# Antibody edits against a Streptomyces tetratricopeptide repeat protein

The surface covered by this antibody Fv consisted mainly of two short loops and their flanking helix ends on a Streptomyces tetratricopeptide repeat protein. All structures and outcomes here were computational predictions, and none was measured experimentally.

Target: METLRGAHDQLLARKDLRMAARVRVAIGAAHDHLGETDEAVRALREGAAALRDEEATHYEAQALVALADIQERAQGDPQEVRAHLERALEIYEAGGSPRAGELRERLTGGDDVTG

Starting antibody: VH: QVQLQQSGAELVKPGASVKLSCKASGYTFTKYAMYWVKQRPGQGLEWIGEIMPSTDRTNFNEKFKSKATLTVDKSSSTAYMQLSSLTSEDSAVYYCTRQGRRHYWGQGTLVTVSA VL: DIQMTQSPASLSVSVGETVTITCRASENVYKYLAWYQQKQGKSPQLLVYAASNLADGVPSRFSGSGSGTQYSLKINSLQSEDFGSYYCQHSLRAPWTFGGGTKLEIK

Backbone model:
């Protein structure tokens, strides 16, 4: 964790904002690994927003899916989860990604269907 | 048709160890953490810990950290909990559970520790 | 660890009554709070998640509310199938501790 936070601060100081945002997503994943859901969600929200600001949409979509996965496992707000997945789907469809189909099925499967 | 099928009841002597199993079906085993819960007769629920099958990473309630060992076998989609140095306080029903958009519980395994 | 204090420990009530069960967390859990029902001899089942969202198939007579450190489960017009034990649980960070439970008995 300290290495990731140090790298994040260094990238911000150098104004490498795209890479700094990707490191913040990695910080979120590390928190999730430690069972620190609150810190994971915070870091992933911040990382996804920063990736959006940098127009790094492929990485934004990946971060949003990761965030949705963590929030679902923790039984978090289902409206927020859906919003993240809808934005990720928008990105994947615009890019012609094969991941769009899986995400579309997840969103249209209804509340009584889970993977 | 997600299903968590737990192993049968155990009658064991103090000081022994026991290994409980939880076989998962109907979902992608590596995408969800498996949680374990203890319930003593007439008592409430206690969260023991979790294991993420994709990484084998675990998080525990400190109370159970030296009592329980969590493992998985990805090839059989089975989670295991080993309880060591059994005492009468370990006599309980033990549940495995998978959380996410939907919630699934095993049927429970009764462990009875009797001299 | 986050401690969950649930009250009352037991209630003796009649079919048709309305009950409220409360759960207090030792710190803000930011609505990462679930309610479970456990009927005698059965596994727990999810009723409410994210403080106020009903799980699939749960009757509308159940409702959850709260924020911060204080949360409630309300059961309107109790039915005979509602008797059993109820538990809250937070999912803010490991360990995901449960409340002590509320046993709901027929009067």
């Amino acid at each position: 964790m300290e290495t990731l936070r140090g790298a994040h601060d260094q990238l911000l100081a150098r104004k490498d904002l795209r890479m700094a945002a990707r490191v913040r997503v990695a910080i979120g994943a590390a928190h999730d690994h430690l069972g620190e859901t609150d810190e994971a969600v915070r870091a992933l929200r911040e990382g996804a927003a920063a990736l959006r600001d940098e127009e790094a949409t492929h990485y934004e979509a990946q971060a949003l899916v990761a965030l949705a996965d963590i929030q679902e496992r923790a039984q978090g707000d289902p409206q927020e989860v859906r919003a993240h997945l809808e934005r990720a789907l928008e990105i994947y469809e615009a890019g012609g990604s094969p991941r769009a189909g899986e995400l579309r099925e997840r969103l249209t499967g209804g509340d009584d269907v889970t993977g | 048709q997600v299903q968590l099928q737990q192993s049968g009841a155990e009658l064991v002597k103090p000081g022994a160890s026991v290994k409980l199993s939880c076989k998962a079906s109907g979902y992608t085993f590596t995408k969800y953490a498996m949680y374990w819960v203890k319930q003593r007769p007439g008592q409430g629920l206690e969260w023991i810990g979790e294991i993420m099958p994709s990484t084998d990473r675990t998080n525990f309630n400190e109370k159970f950290k030296s009592k329980a060992t969590l493992t998985v076998d990805k090839s059989s989609s089975t989670a295991y909990m080993q309880l060591s140095s059994l005492t009468s306080e370990d006599s309980a029903v033990y549940y495995c559970t998978r959380q996410g958009r939907r919630h699934y519980w095993g049927q429970g395994t009764l462990v009875t520790v009797s001299a | 660890d986050i401690q969950m204090t649930q009250s009352p420990a037991s209630l003796s009530v009649s079919v048709g009554e309305t009950v409220t069960i409360t759960c207090r967390a030792s710190e803000n859990v930011y609505k990462y709070l679930a309610w479970y029902q456990q009927k005698q001899g059965k596994s727990p089942q999810l009723l409410v998640y994210a403080a106020s969202n009903l799980a699939d198939g749960v009757p509308s007579r159940f409702s959850g509310s709260g924020s911060g450190t204080q949360y409630s489960l309300k059961i309107n017009s109790l039915q005979s199938e509602d008797f059993g034990s109820y538990y809250c649980q937070h999912s803010l960070r490991a360990p995901w501790t449960f409340g002590g439970g509320t046993k709901l008995e027929i009067k």

Numbering is sequential along each chain. Initially, the heavy chain reached target His33, Leu34, Glu72, Gln75 and Arg106, while the light chain lay across target Gly35–Asp38 and Arg73–Pro78. Each design was made from, and compared with, the best one so far, called the template.

## Heavy-chain Met52→Arg

Heavy-chain Met52→Arg was about neutral in the calculation and was not kept. Methionine had no consistent partner, whereas arginine formed a salt bridge with target Asp32 and hydrogen-bonded to its backbone. The nearby positive charge of target Arg73, and a lost bond between heavy-chain Arg57 and target His33, may have offset this gain.

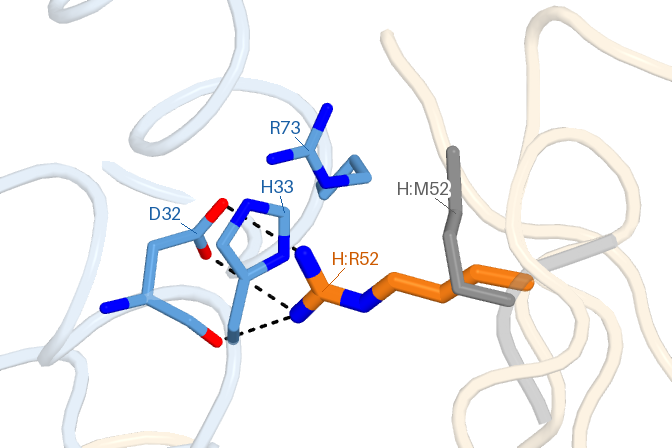
Heavy-chain Met52→Arg, with the old side chain gray, the new one orange, and target Asp32, His33 and Arg73 blue. Each close-up shows one of several predicted models, with close polar atoms joined by dashes; the text goes by what most predictions agree on, which may be fewer bonds.

## Heavy-chain Arg57→Ser and His103→Arg

Heavy-chain Arg57→Ser with His103→Arg outperformed the template in silico and replaced it. Serine gave up the contact with target His33. Arg103 traded histidine's hydrogen bond with target Gln75 for one to the backbone of target Arg73, while still resting against Gln75. Heavy-chain Tyr32 and Gln99 also met target Arg73, and heavy-chain Arg101 paired backbones with target Glu72. A closer fit around this helix end may have helped, though neither edit was isolated.

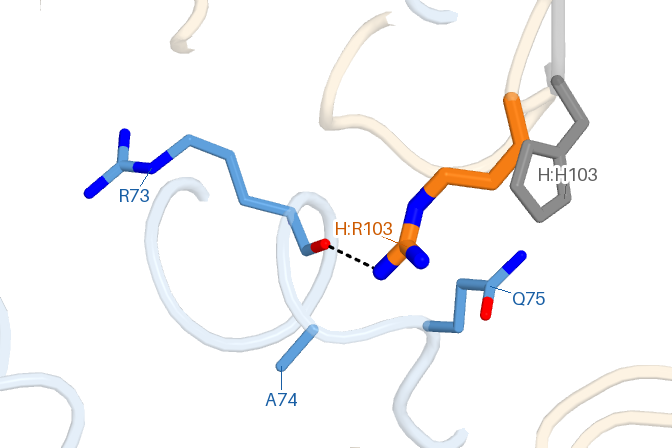
Heavy-chain His103→Arg beside target Arg73, Ala74 and Gln75.

## Heavy-chain Gln99→Glu and light-chain Tyr49→Asn

The design combining heavy-chain Gln99→Glu and light-chain Tyr49→Asn was strongly disfavored by the calculation and was dropped. Glutamate added a salt bridge to the existing contact with target Arg73. Tyrosine had covered target Gln75 and Pro78, but asparagine reached only Gln75. Losing an aromatic ring against proline, or partly burying a charge, could have outweighed the salt bridge.

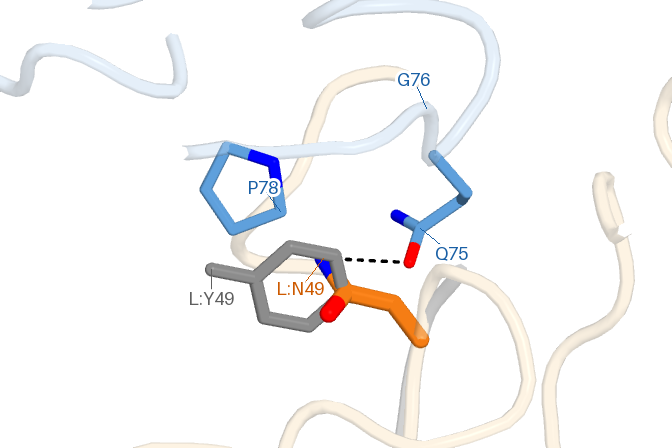
Light-chain Tyr49→Asn with target Gln75, Gly76 and Pro78.

## Light-chain Ala94→Arg

Light-chain Ala94→Arg was favored by the calculation and entered the template. Arginine preserved alanine's backbone pairing and packing with target Gly35, and added hydrogen bonds to the backbones of target His33 and Leu34. Exposed carbonyls at a helix end suit a long, positive donor, which probably compensated for losses such as the bond from heavy-chain Asn59 to target His33.

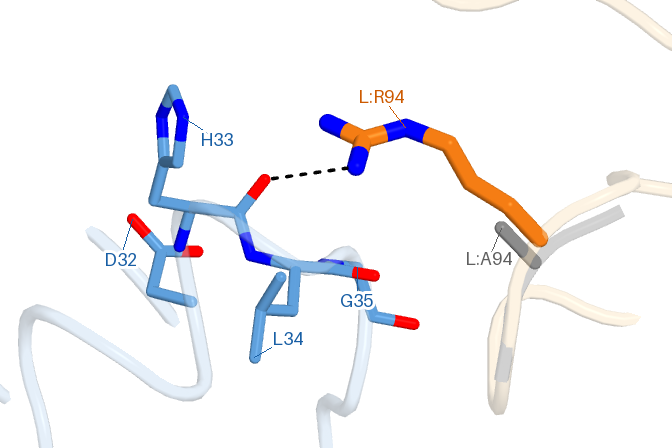
Light-chain Ala94→Arg near target Asp32, His33, Leu34 and Gly35.

## Heavy-chain Tyr32→Asp

With heavy-chain Tyr32→Asp, the design underperformed by a wide margin in silico, so tyrosine stayed. Its ring had rested against target Asp112, while aspartate only grazed target Arg73. Heavy-chain Arg101 also lost its backbone's bonds to target Glu72 and Gln75. A short, negative side chain was probably ill suited to the target's acidic tail.

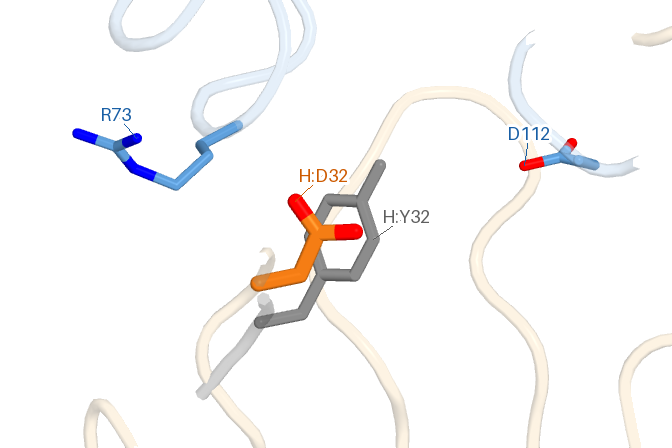
Heavy-chain Tyr32→Asp with target Arg73 and Asp112.

## Light-chain Arg93→Asn

Light-chain Arg93→Asn performed about level with the template in silico and was not adopted. Arginine had only brushed target Gly35. In a shifted pose, asparagine met target Glu36 and hydrogen-bonded to the target's Thr37 and Asp38 backbones and Asp38 side chain. Meanwhile, heavy-chain Arg101 lost its bonds to target Glu72 and Gln75, possibly cancelling the benefit.

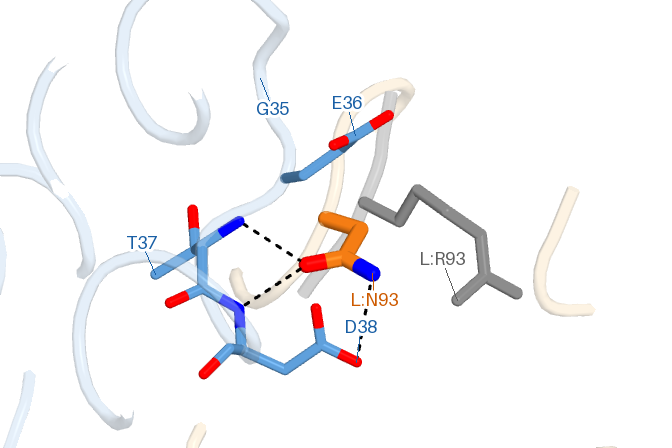
Light-chain Arg93→Asn alongside target Gly35, Glu36, Thr37 and Asp38.

## Heavy-chain Gln99→Ile and Arg103→His

Together, heavy-chain Gln99→Ile and Arg103→His were heavily disfavored by the calculation, and neither was retained. Position 99 switched from target Arg73 to Gln75, while histidine kept arginine's contacts with target Gln75. Heavy-chain Arg101 again let go of target Glu72 and Gln75, but that had also happened in the preceding neutral design. Losing the polar glutamine beside target Arg73 was a plausible, unproven cause.

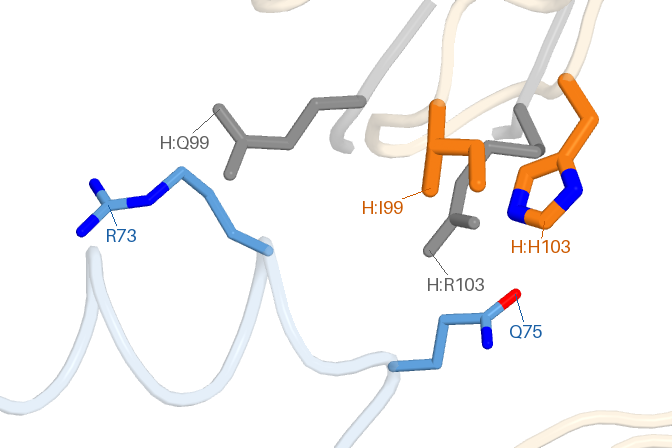
Heavy-chain Gln99→Ile and Arg103→His with target Arg73 and Gln75.

## Heavy-chain Arg98→Tyr and Gly100→Phe

Heavy-chain Arg98→Tyr plus Gly100→Phe greatly underperformed in silico, leaving the template unchanged. Tyrosine forfeited the salt bridge to target Asp112 and found no replacement. Phenylalanine pressed against target Glu72, where glycine had only skimmed the surface, and heavy-chain Arg101 exchanged its backbone pairing there for a salt bridge. The lost charge, or bulk in a formerly flexible loop, may have been responsible.

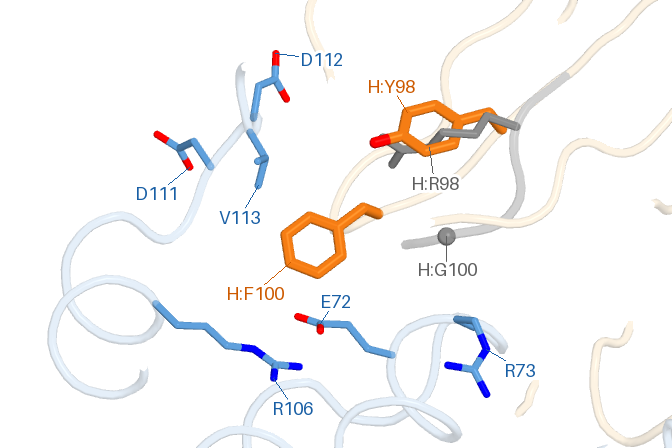
Heavy-chain Arg98→Tyr and Gly100→Phe among target Glu72, Arg73, Arg106, Asp111, Asp112 and Val113.

## Light-chain Ala50→Asn and Leu92→Met

The calculation strongly disfavored light-chain Ala50→Asn with Leu92→Met, and both were discarded. Alanine had paired backbones with target Gln75 and sat against target Gly76, while leucine had hydrogen-bonded through its backbone to target Thr37 and touched target Asp38. The edited antibody could not be placed reliably, so no new contacts were available to explain the result.

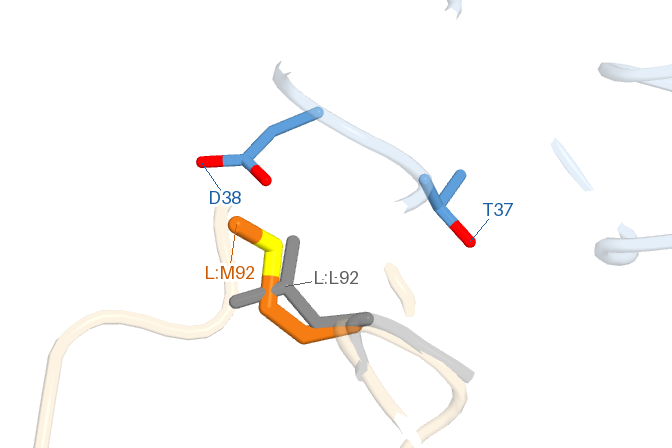
Light-chain Leu92→Met, overlaid on the template's pose, with target Thr37 and Asp38.

## Heavy-chain Met52→Arg, light-chain Asn53→Thr and Arg93→Asn

Combining heavy-chain Met52→Arg with light-chain Asn53→Thr and Arg93→Asn gave a design that outperformed in silico and became the template. The pose shifted, and light-chain Asn93 again engaged target Glu36–Asp38. Threonine preserved the contact with target Pro78, and heavy-chain Arg52 lay against target Arg73 despite their like charges. Heavy-chain Arg98 lost its salt bridge to target Asp112. Two of these edits had been neutral alone, so the gain could have come from threonine or from the combination.

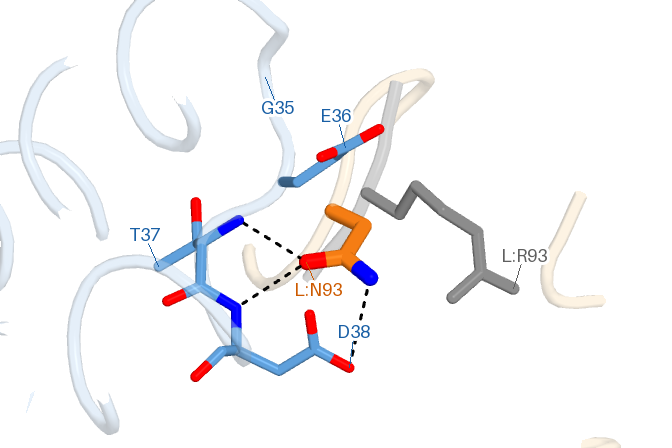
Light-chain Arg93→Asn with target Gly35, Glu36, Thr37 and Asp38.

## Heavy-chain Tyr35→Asp and light-chain Ser91→Thr

Heavy-chain Tyr35→Asp and light-chain Ser91→Thr were jointly favored by the calculation and carried forward. Aspartate lost tyrosine's faint contact with target Arg73. Threonine, like serine, touched target Ala74 and hydrogen-bonded to its backbone. Elsewhere, heavy-chain Arg52 gained a bond to the backbone of target Asp32, and heavy-chain Arg103 left target Gln75. Contacts at the edited positions did not explain the improvement.

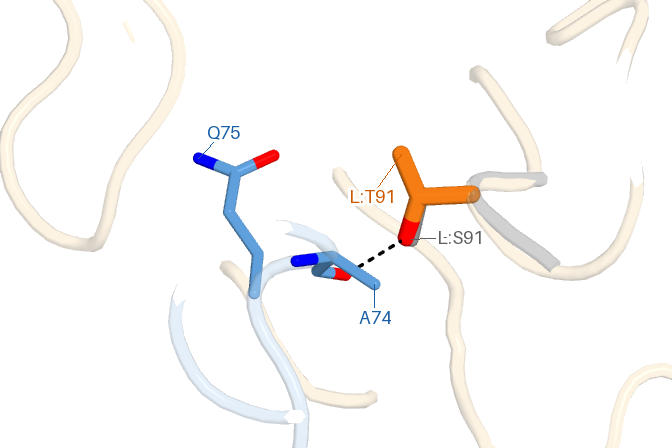
Light-chain Ser91→Thr beside target Ala74 and Gln75.

## Light-chain Leu92→Thr

Light-chain Leu92→Thr underperformed in silico and was set aside. Its backbone still bonded to target Thr37, but leucine's packing against target Thr37 and Asp38 disappeared. Although light-chain Tyr30 now touched target Asp38, the shorter, more polar threonine apparently covered this helix start less well.

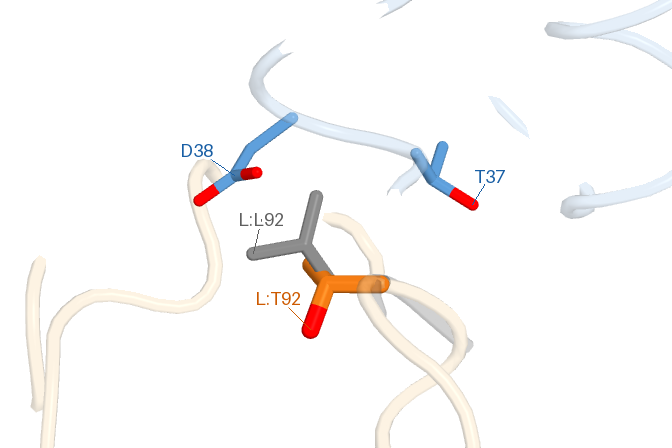
Light-chain Leu92→Thr next to target Thr37 and Asp38.

## Light-chain Thr91→Gly and Leu92→Val

Light-chain Thr91→Gly with Leu92→Val was sharply disfavored by the calculation, so the template stood. Both new residues bonded to target Thr37 through their backbones. However, glycine lost threonine's hold on target Ala74, and valine lacked leucine's packing. Heavy-chain Arg52 also lost its bonds to target Asp32. Backbone bonds seemingly could not replace the missing side-chain contacts.

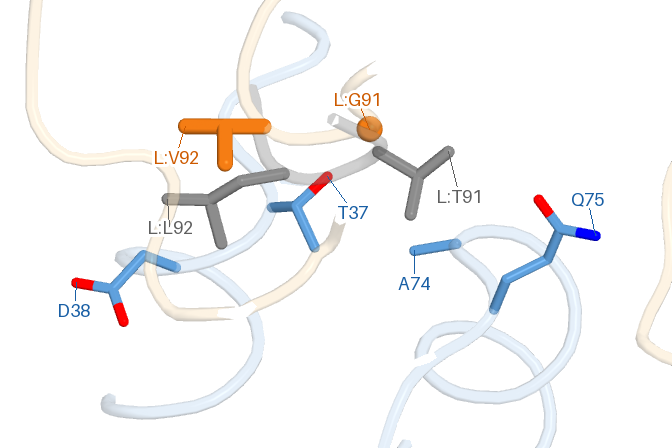
Light-chain Thr91→Gly and Leu92→Val with target Thr37, Asp38, Ala74 and Gln75.

## Heavy-chain Tyr27→Ser and Tyr104→Asn, light-chain Arg94→Gly

The design carrying heavy-chain Tyr27→Ser and Tyr104→Asn with light-chain Arg94→Gly underperformed in silico and was not kept. Of the tyrosines, only Tyr104 had even grazed the target, at Asp112, and neither replacement made lasting contact. Glycine retained backbone pairing with target Gly35 but lost arginine's packing there and its bond to target Thr37. That fit arginine's earlier benefit, although the tyrosines may also have supported the antibody's loops.

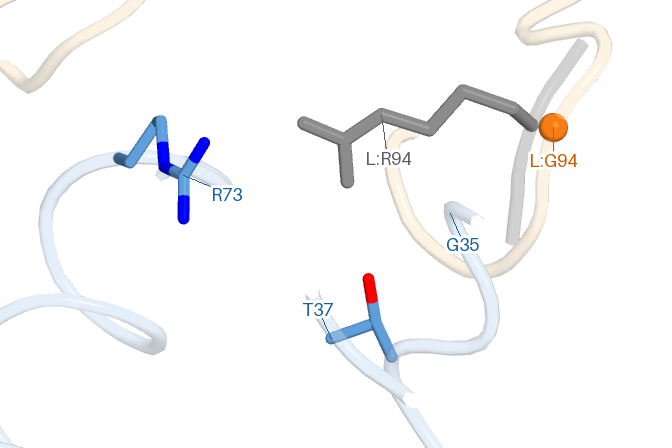
Light-chain Arg94→Gly near target Gly35, Thr37 and Arg73.

## Heavy-chain Arg52→Phe and Arg102→Lys

Heavy-chain Arg52→Phe with Arg102→Lys made little difference in silico, and the template remained. Phenylalanine surrendered the bonds to target Asp32 but lay against target Arg73 without charge repulsion, perhaps an even trade. Lysine touched target Asp111 in place of arginine's salt bridge to target Asp112.

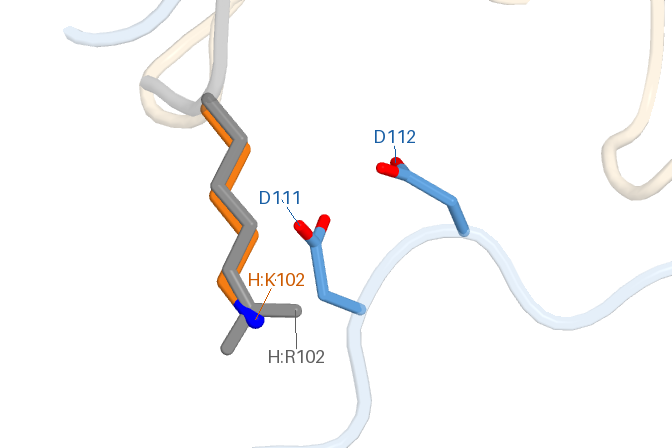
Heavy-chain Arg102→Lys with target Asp111 and Asp112.

## The accumulated edits

The best design carried heavy-chain Tyr35→Asp, Met52→Arg, Arg57→Ser and His103→Arg, with light-chain Asn53→Thr, Ser91→Thr, Arg93→Asn and Ala94→Arg. It far outperformed the starting antibody in silico, and its interface was predicted with confidence.

Final antibody: VH: QVQLQQSGAELVKPGASVKLSCKASGYTFTKYAMDWVKQRPGQGLEWIGEIRPSTDSTNFNEKFKSKATLTVDKSSSTAYMQLSSLTSEDSAVYYCTRQGRRRYWGQGTLVTVSA VL: DIQMTQSPASLSVSVGETVTITCRASENVYKYLAWYQQKQGKSPQLLVYAASTLADGVPSRFSGSGSGTQYSLKINSLQSEDFGSYYCQHTLNRPWTFGGGTKLEIK

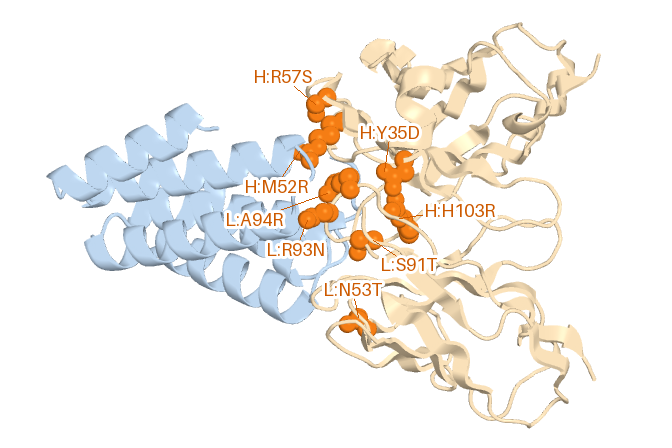
The final complex, with the target pale blue, the antibody pale orange, and side chains that differ from the start as orange spheres.

## What the predictions favored

Along target Gly35–Asp38, the predictions favored backbone hydrogen bonds supported by side chains with enough reach. The clearest evidence, from single edits, was for leucine at light-chain 92 and arginine at light-chain 94. Asparagine at light-chain 93 bonded to the helix start but was favored only in combination.

Across target Ala74–Pro78, the preferred light chain offered aromatic Tyr32, Tyr49 and Trp96, a small Ala50, and a hydroxyl at position 91. In the heavy chain, neutral Gln99 lay against target Arg73, while Tyr32 and the positive Arg98, Arg101 and Arg102 met target Asp111 and Asp112. Heavy-chain 52 appeared tolerant of different large side chains.

The predictions argued against an acid at heavy-chain 32 and shorter side chains at light-chain 92. Less directly, combined edits cautioned against glycine at light-chain 91 or 94, bulk at heavy-chain 100, and replacing light-chain Tyr49 or Ala50 or heavy-chain Arg98 or Gln99. A new salt bridge did not by itself ensure better predicted binding when existing contacts were lost along the way.